Mutating a minibinder against a Pedobacter cyclic nucleotide-binding protein

The target is a cyclic nucleotide-binding domain-containing protein from an unclassified Pedobacter, possibly just one domain of it.

Target sequence: MISNSVFTLLLERLASFYPLSAGLVNALRPFLKEHDGLKGEILLQKGKKGDQVWFICEGHAREIGVDLENGNEMTSWFWFKEDFIFAYPGFFSQQPAESAVELIEECRLIEMDYEDFILLRDTFPEVWPLVESIRHYYDHLRLTHLKDLQSLSAKVKYLKFYHEHKSLFNIARHKDIANFLGIKDDGFNRYNS

Starting binder: MTEEELEDKLGEIKFLYDVLKEELEKNGKDSSIESVFEKLKKDFDFENMEEILEEFKKELEEE

Co-folded model of the target and the binder:
Amino acid sequence: MISNSVFTLLLERLASFYPLSAGLVNALRPFLKEHDGLKGEILLQKGKKGDQVWFICEGHAREIGVDLENGNEMTSWFWFKEDFIFAYPGFFSQQPAESAVELIEECRLIEMDYEDFILLRDTFPEVWPLVESIRHYYDHLRLTHLKDLQSLSAKVKYLKFYHEHKSLFNIARHKDIANFLGIKDDGFNRYNS
Amino acid sequence: MTEEELEDKLGEIKFLYDVLKEELEKNGKDSSIESVFEKLKKDFDFENMEEILEEFKKELEEE
Repeated sequence: MISNSVFTLLLERLASFYPLSAGLVNALRPFLKEHDGLKGEILLQKGKKGDQVWFICEGHAREIGVDLENGNEMTSWFWFKEDFIFAYPGFFSQQPAESAVELIEECRLIEMDYEDFILLRDTFPEVWPLVESIRHYYDHLRLTHLKDLQSLSAKVKYLKFYHEHKSLFNIARHKDIANFLGIKDDGFNRYNS
Repeated sequence: MTEEELEDKLGEIKFLYDVLKEELEKNGKDSSIESVFEKLKKDFDFENMEEILEEFKKELEEE
């Protein structure tokens, strides 16, 4: 059974998206498992079925995609404390993951299997609007990021992201931050080549 | 800090140094190395900042 502290953190975050019934709260806890992860652990490999979802109680993770011009790995996303990690896309459709997920520091996670999620969804009607609110939140973040990549200078993107997520800059490699921000200036890479 | 981590951070510091120096120059402010370094330390809370800036200063002094 997961600890009270991590369960309370999860419930507060879920409730911020949609009201939770007492029935759902009571049914949820047995489906949840704690997962202590290490820096460099791969939670999800590209091409594998993304049949789990995670919640970050502590730590950071990144999405690893492929730069289509050169075939190199590139960081395409970051997750922070109190984020939900799921194959984006792939979890809800149960299709192979299009990206990998890596822990970039020691993490404390809650995890749930897709089949347990489906049981909850089929049992508690509020799971639908709860999940829709969560997906809408991440769709909005992803669309905002796309707009930033298309319209902001490297300086503005960097400073904006720094002001939003200062602690990440002492955890993630700056080359991965540059990947995420679409900063291809060799100035970043001169010291890393 | 490892050499790989330091090299990674030197790339970031170079980017920020150039950004801040240009901004100070455009605003008619002191853009000496010391002034840009003070602004870096004020605006950014990076671990090992003194070590990173010391190494970056050596790179700047190379002609």

Every structure and binding effect here is a prediction model's best guess, and none has been measured.

The first mutant, D8Q with F15R, is predicted to fall far short of its parent, the starting design. In the parent's first helix, Asp8 lies against target Arg173 and His174 and hydrogen bonds to the backbone of His174 and Lys175, while Phe15 rests on target Ala154 and Tyr158. The mutant cannot be placed reliably. Losing the acid or pushing a charge into a greasy patch could each explain that.

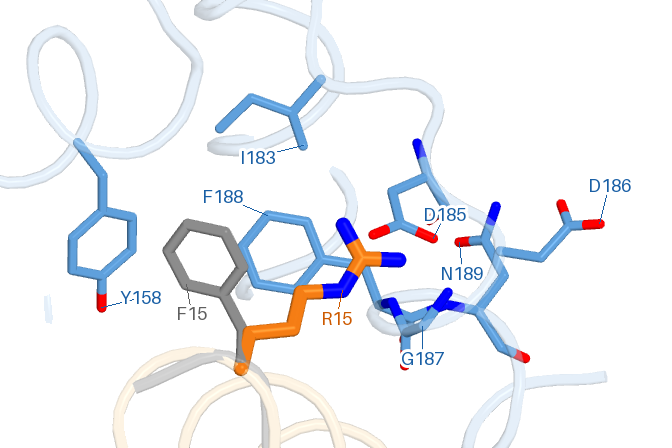
F15R overlaid on the parent's pose near target Tyr158 and Ile183, with the old side chain gray, the new one orange and target residues blue. Only one of the repeated predictions is pictured each time, with dashes for its possible hydrogen bonds; the discussion ignores those that don't recur across predictions.

E23K with F44L severely compromises predicted affinity. Binder Glu23 only grazes target Lys155, but the loop residue Phe44 sits against target Leu159 and Tyr162. Again no convincing pose emerges. Lysine might repel Lys155, and leucine might not fill the ring's space.

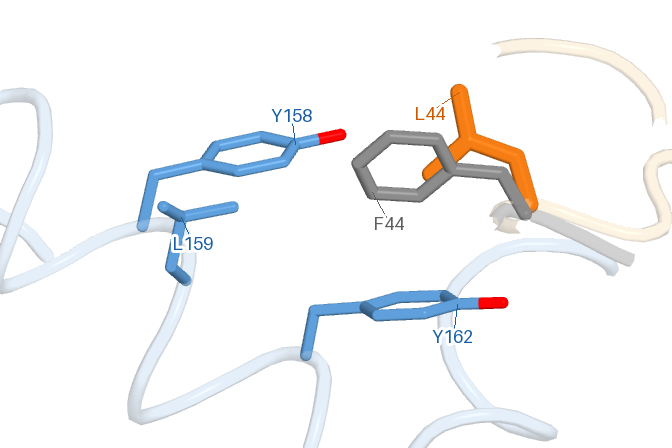
F44L overlaid on the parent's pose, with target Tyr158, Leu159 and Tyr162.

The expected affinity of the K14S, D43Y mutant comes out far behind the parent's. Binder Lys14 just brushes target Arg190, and Asp43, in the second helix, does the same to target Tyr162. Such faint contacts don't explain why the binding pose becomes uncertain.

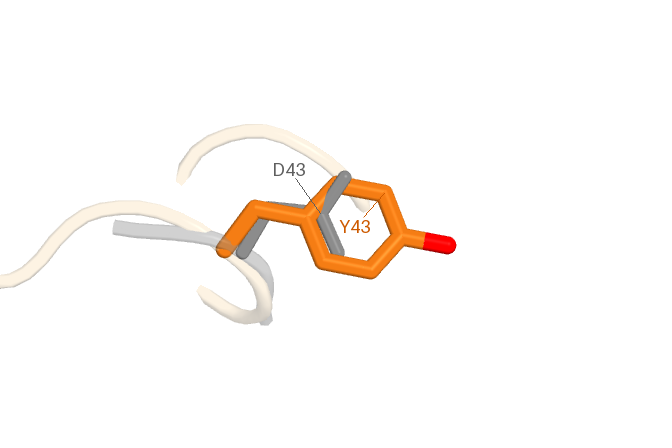
D43Y overlaid on the parent's pose, with no target residue near enough to draw.

E12Q is predicted to outperform the parent by a wide margin. Glu12, in the binder's first helix, hydrogen bonds to target Tyr158 and lies against both it and His174. Gln12 keeps the hydrogen bond and the His174 contact, though it no longer packs against the tyrosine. My inference is that a neutral amide suits this spot because shielding it from water costs less than shielding a charge. This mutant becomes the parent.

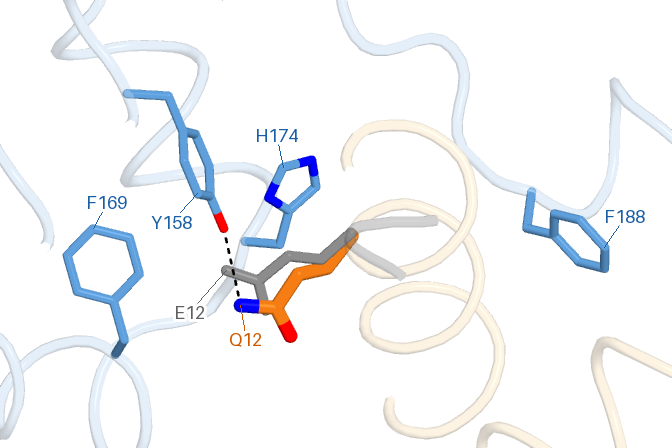
E12Q among target Tyr158, Phe169, His174 and Phe188.

F15W with D45N leaves predicted affinity about where it is. In the new parent, Phe15 touches target Ala154, Tyr158 and Ile183, and tryptophan adds Lys155 and His174. The binder's loop residue Asp45 hydrogen bonds through its backbone to target Tyr162 and Asn170, whereas Asn45 keeps only the Asn170 bond. The binder shifts and Gln12 trades Tyr158 for the backbone of target Phe169, so gains and losses may cancel. The parent stays.

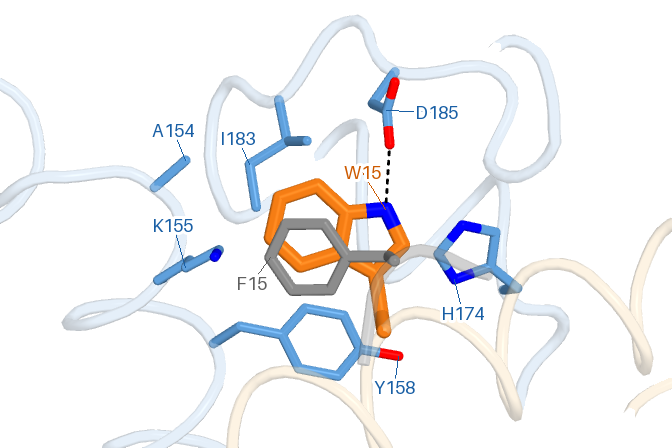
F15W with target Ala154, Lys155, Tyr158, His174 and Ile183.

With F15W alone, modelled affinity comes out even. Trp15 meets the same target residues as Phe15, namely Ala154, Tyr158 and Ile183. The patch seems to have room for a larger ring without rewarding it, and Phe15 stays.

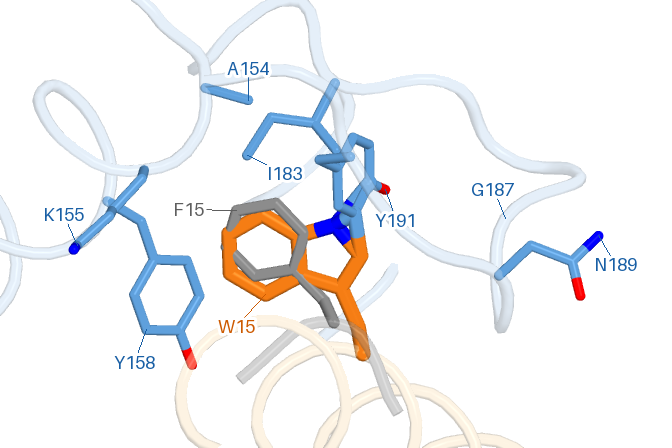
F15W beside target Ala154, Tyr158 and Ile183.

E22D with E59I is expected to match the parent. Neither acid at binder position 22 holds a target contact. In the third helix, Glu59 has no lasting contact either, while Ile59 settles against target Phe188 and Arg190. That extra packing brings no net benefit, and the pair is dropped.

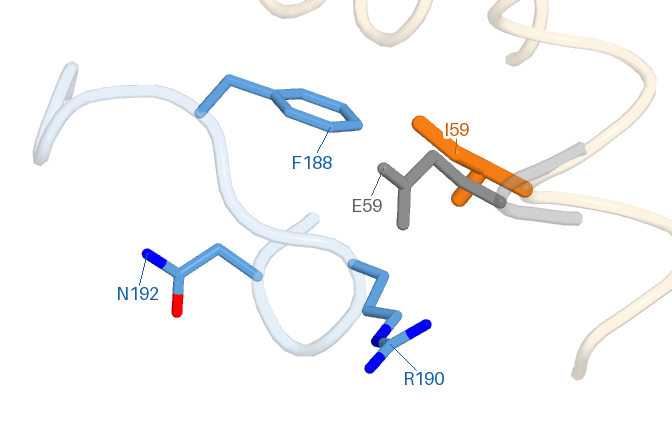
E59I near target Phe188, Arg190 and Asn192.

D45N by itself compromises predicted affinity. The binder's backbone again keeps its bond to target Asn170 and loses the one to Tyr162. As the pose moves, binder Leu16 and Leu20 reach Tyr162, but Gln12 loses its bond to Tyr158 and Phe15 leaves Ala154 and Ile183. The aspartate may help hold the loop in shape. Since the earlier double mutant breaks even, Trp15 perhaps offsets this loss.

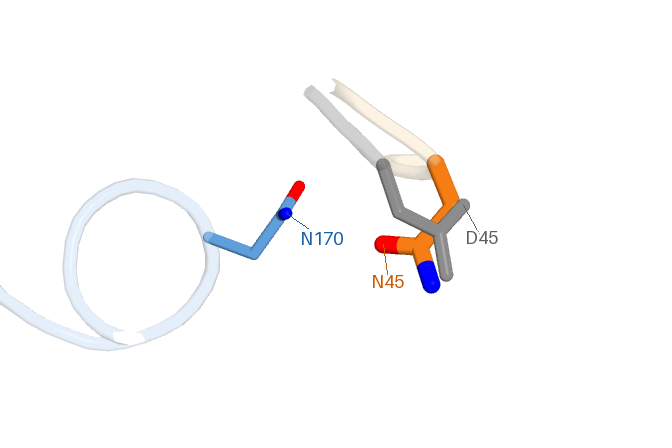
D45N near target Asn170, with the parent laid onto the new pose.

For E4N with E47A, computed affinity ends up far below the parent's. Binder Glu4 skims target Arg173, and Asn4 makes no stable contact. In the loop, Ala47 retains Glu47's backbone bond to target Asn170 but not its packing there, and the pose shifts. The lost packing is a plausible cause, though the two mutations can't be separated.

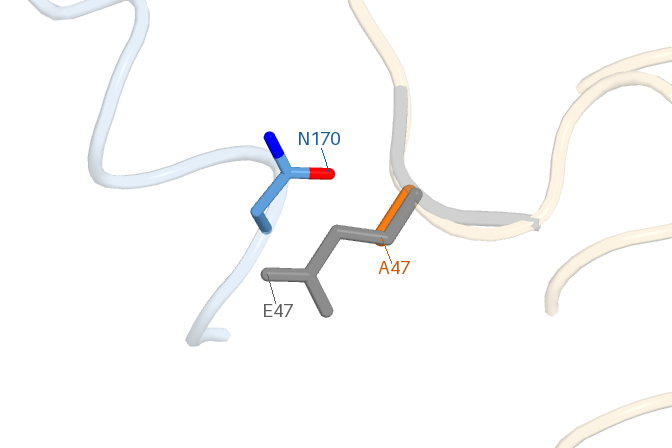
E47A beside target Asn170.

F15L with E59S is predicted to underperform badly. Leu15 reaches only target Tyr158, giving up Ala154 and Ile183, while Ser59, like Glu59, has no regular partner. I suspect the smaller side chain at 15, which would fit with tryptophan being tolerated, but this pair doesn't isolate it.

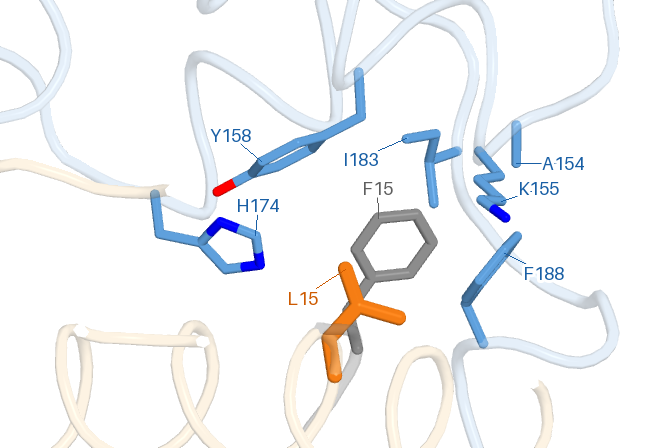
F15L with target Ala154, Tyr158 and Ile183.

F46M with E59D lowers expected affinity. The binder's loop residue Phe46 nestles against target Tyr162 and Phe169, whereas Met46 merely grazes Asn170. Asp59 gains a salt bridge to target Arg190 and a hydrogen bond to Tyr191. Exposed polar contacts compete with water and are often worth little, so these probably can't repay the lost aromatic packing.

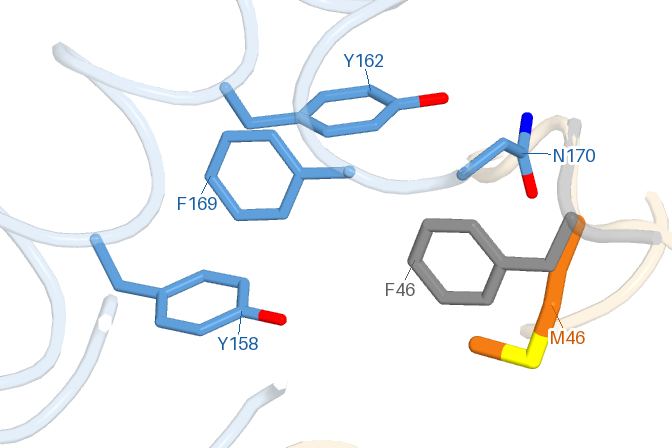
F46M near target Tyr158, Tyr162, Phe169 and Asn170.

The predicted affinity of L16I comes out level with the parent's. Both side chains lean on target Tyr158 from the first helix, so either aliphatic shape seems adequate. Binder Lys14 loses a contact with target Tyr191 at no apparent cost. Leu16 stays.

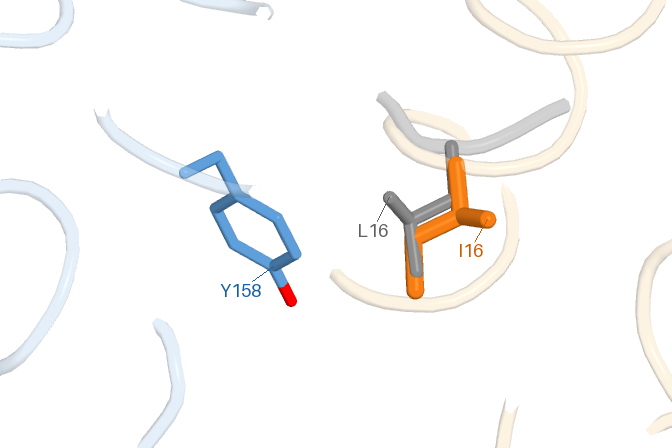
L16I against target Tyr158.

F44G is modelled as much weaker than the parent. Glycine gives up the ring's contacts with target Leu159 and Tyr162 and only brushes Asn170. The binder slides, Asp45 and Phe46 lose their hold on Tyr162, and Gln12 loses its bond to Tyr158, despite some new contacts along the first helix. This single mutation suggests that Phe44 anchors the whole loop, although glycine's flexibility may contribute.

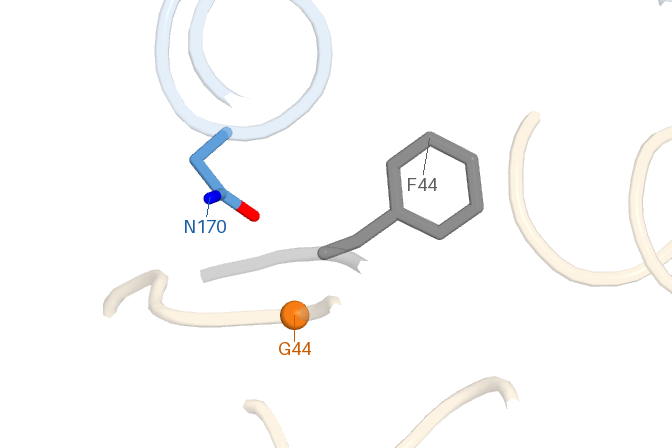
F44G near target Asn170, with the parent laid onto the new pose.

E7Q with L10A sharply reduces predicted affinity. In the first helix, Glu7 lightly touches target Phe188 and Asn189, and Gln7 only the latter. Leu10 has no persistent contact in this parent, and Ala10 just grazes Phe188. These small differences don't account for the drop.

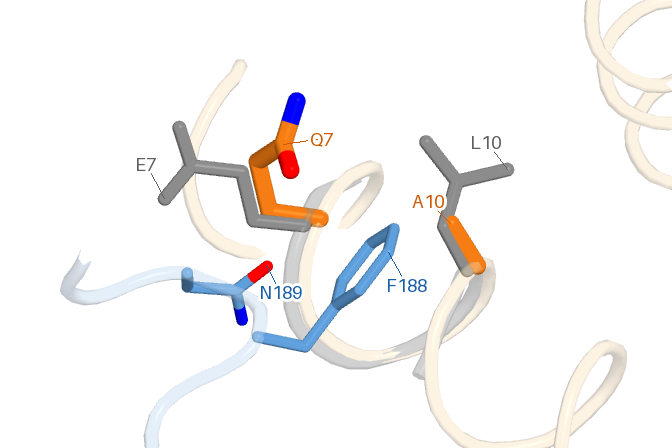
E7Q and L10A near target Phe188 and Asn189.

The E4M, E63D mutant comes out even in computed affinity. Near the binder's two ends, Glu4 and Glu63 make glancing contacts with target Arg173 and Asn192 respectively, and both contacts disappear. They look dispensable, which points more toward position 47 in the earlier E4N, E47A loss. Neither mutation is kept.

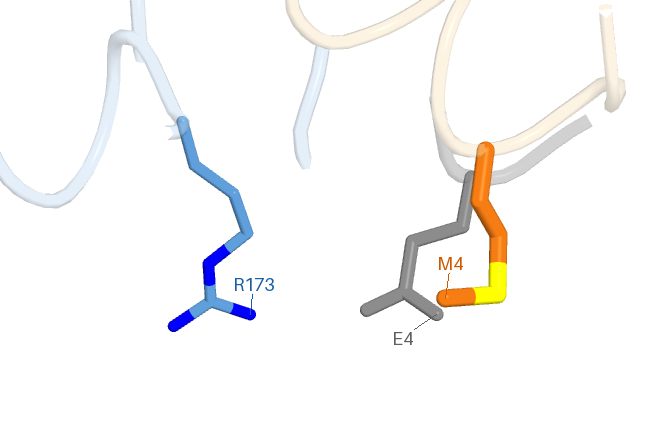
E4M near target Arg173.

L10M with D45N is predicted to trail the parent by a long way. Binder position 10 stays clear of the target with either residue. Asn45 again loses the backbone bond to target Tyr162 and the pose shifts, with Gln12 losing its bond to Tyr158 and Phe15 leaving Ala154 and Ile183. The drop exceeds that of D45N alone, so Leu10 may matter within the binder's own fold.

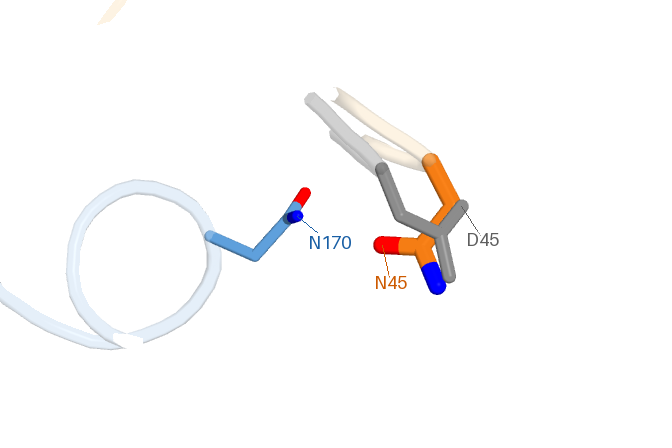
D45N near target Asn170, with the parent laid onto the new pose.

K9R with E59I boosts predicted affinity and becomes the parent. Neither binder position holds a steady target contact before or after, and Lys14 loses its contact with target Tyr191, so the contacts don't explain the gain. E59I makes no difference when paired with E22D, which hints at Arg9, but neither mutation is tested alone.

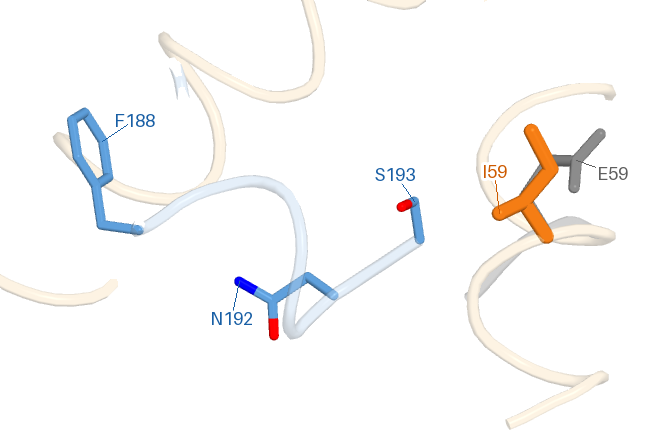
E59I near target Phe188, Asn192 and Ser193.

The best design therefore carries K9R, E12Q and E59I. It is predicted to bind far better than the start, with a confidently modelled interface.

Final binder: MTEEELEDRLGQIKFLYDVLKEELEKNGKDSSIESVFEKLKKDFDFENMEEILEEFKKILEEE

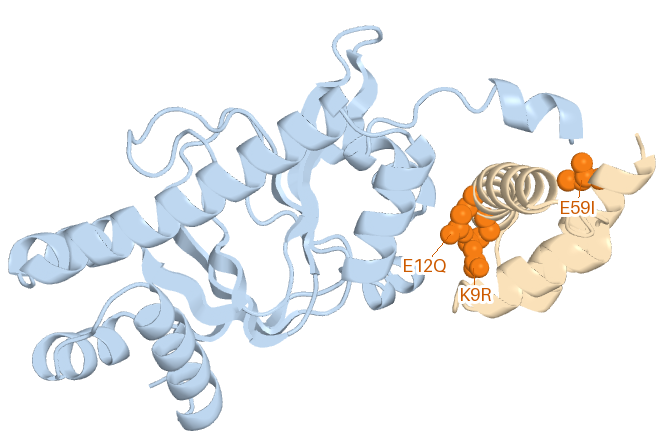
The final complex, with the target pale blue, the binder pale orange and the mutated side chains as orange spheres.

For this target, the predictions favor a helix and a loop that together cover the surface around Tyr158 and Tyr162. On the binder's helix, they favor neutral Gln12 hydrogen bonding to target Tyr158, a large aromatic at 15 spanning Ala154, Tyr158 and Ile183, and leucine or isoleucine at 16. Asp8, bonded to the backbone of target His174 and Lys175, and the untested Val19, against Lys155, complete that side.

In the loop, they favor Phe44 against target Leu159 and Tyr162, Phe46 against Tyr162 and Phe169, and Asp45 and Glu47 with their backbone bonds to Asn170. They argue against a charge at 12, asparagine at 45 alongside Phe15, and nonaromatic replacements for the three phenylalanines, though only Phe44's loss is tested alone. Extra contacts near target Arg190 bring no evident reward, and mutations at positions with little contact, such as binder Leu10, are not necessarily harmless.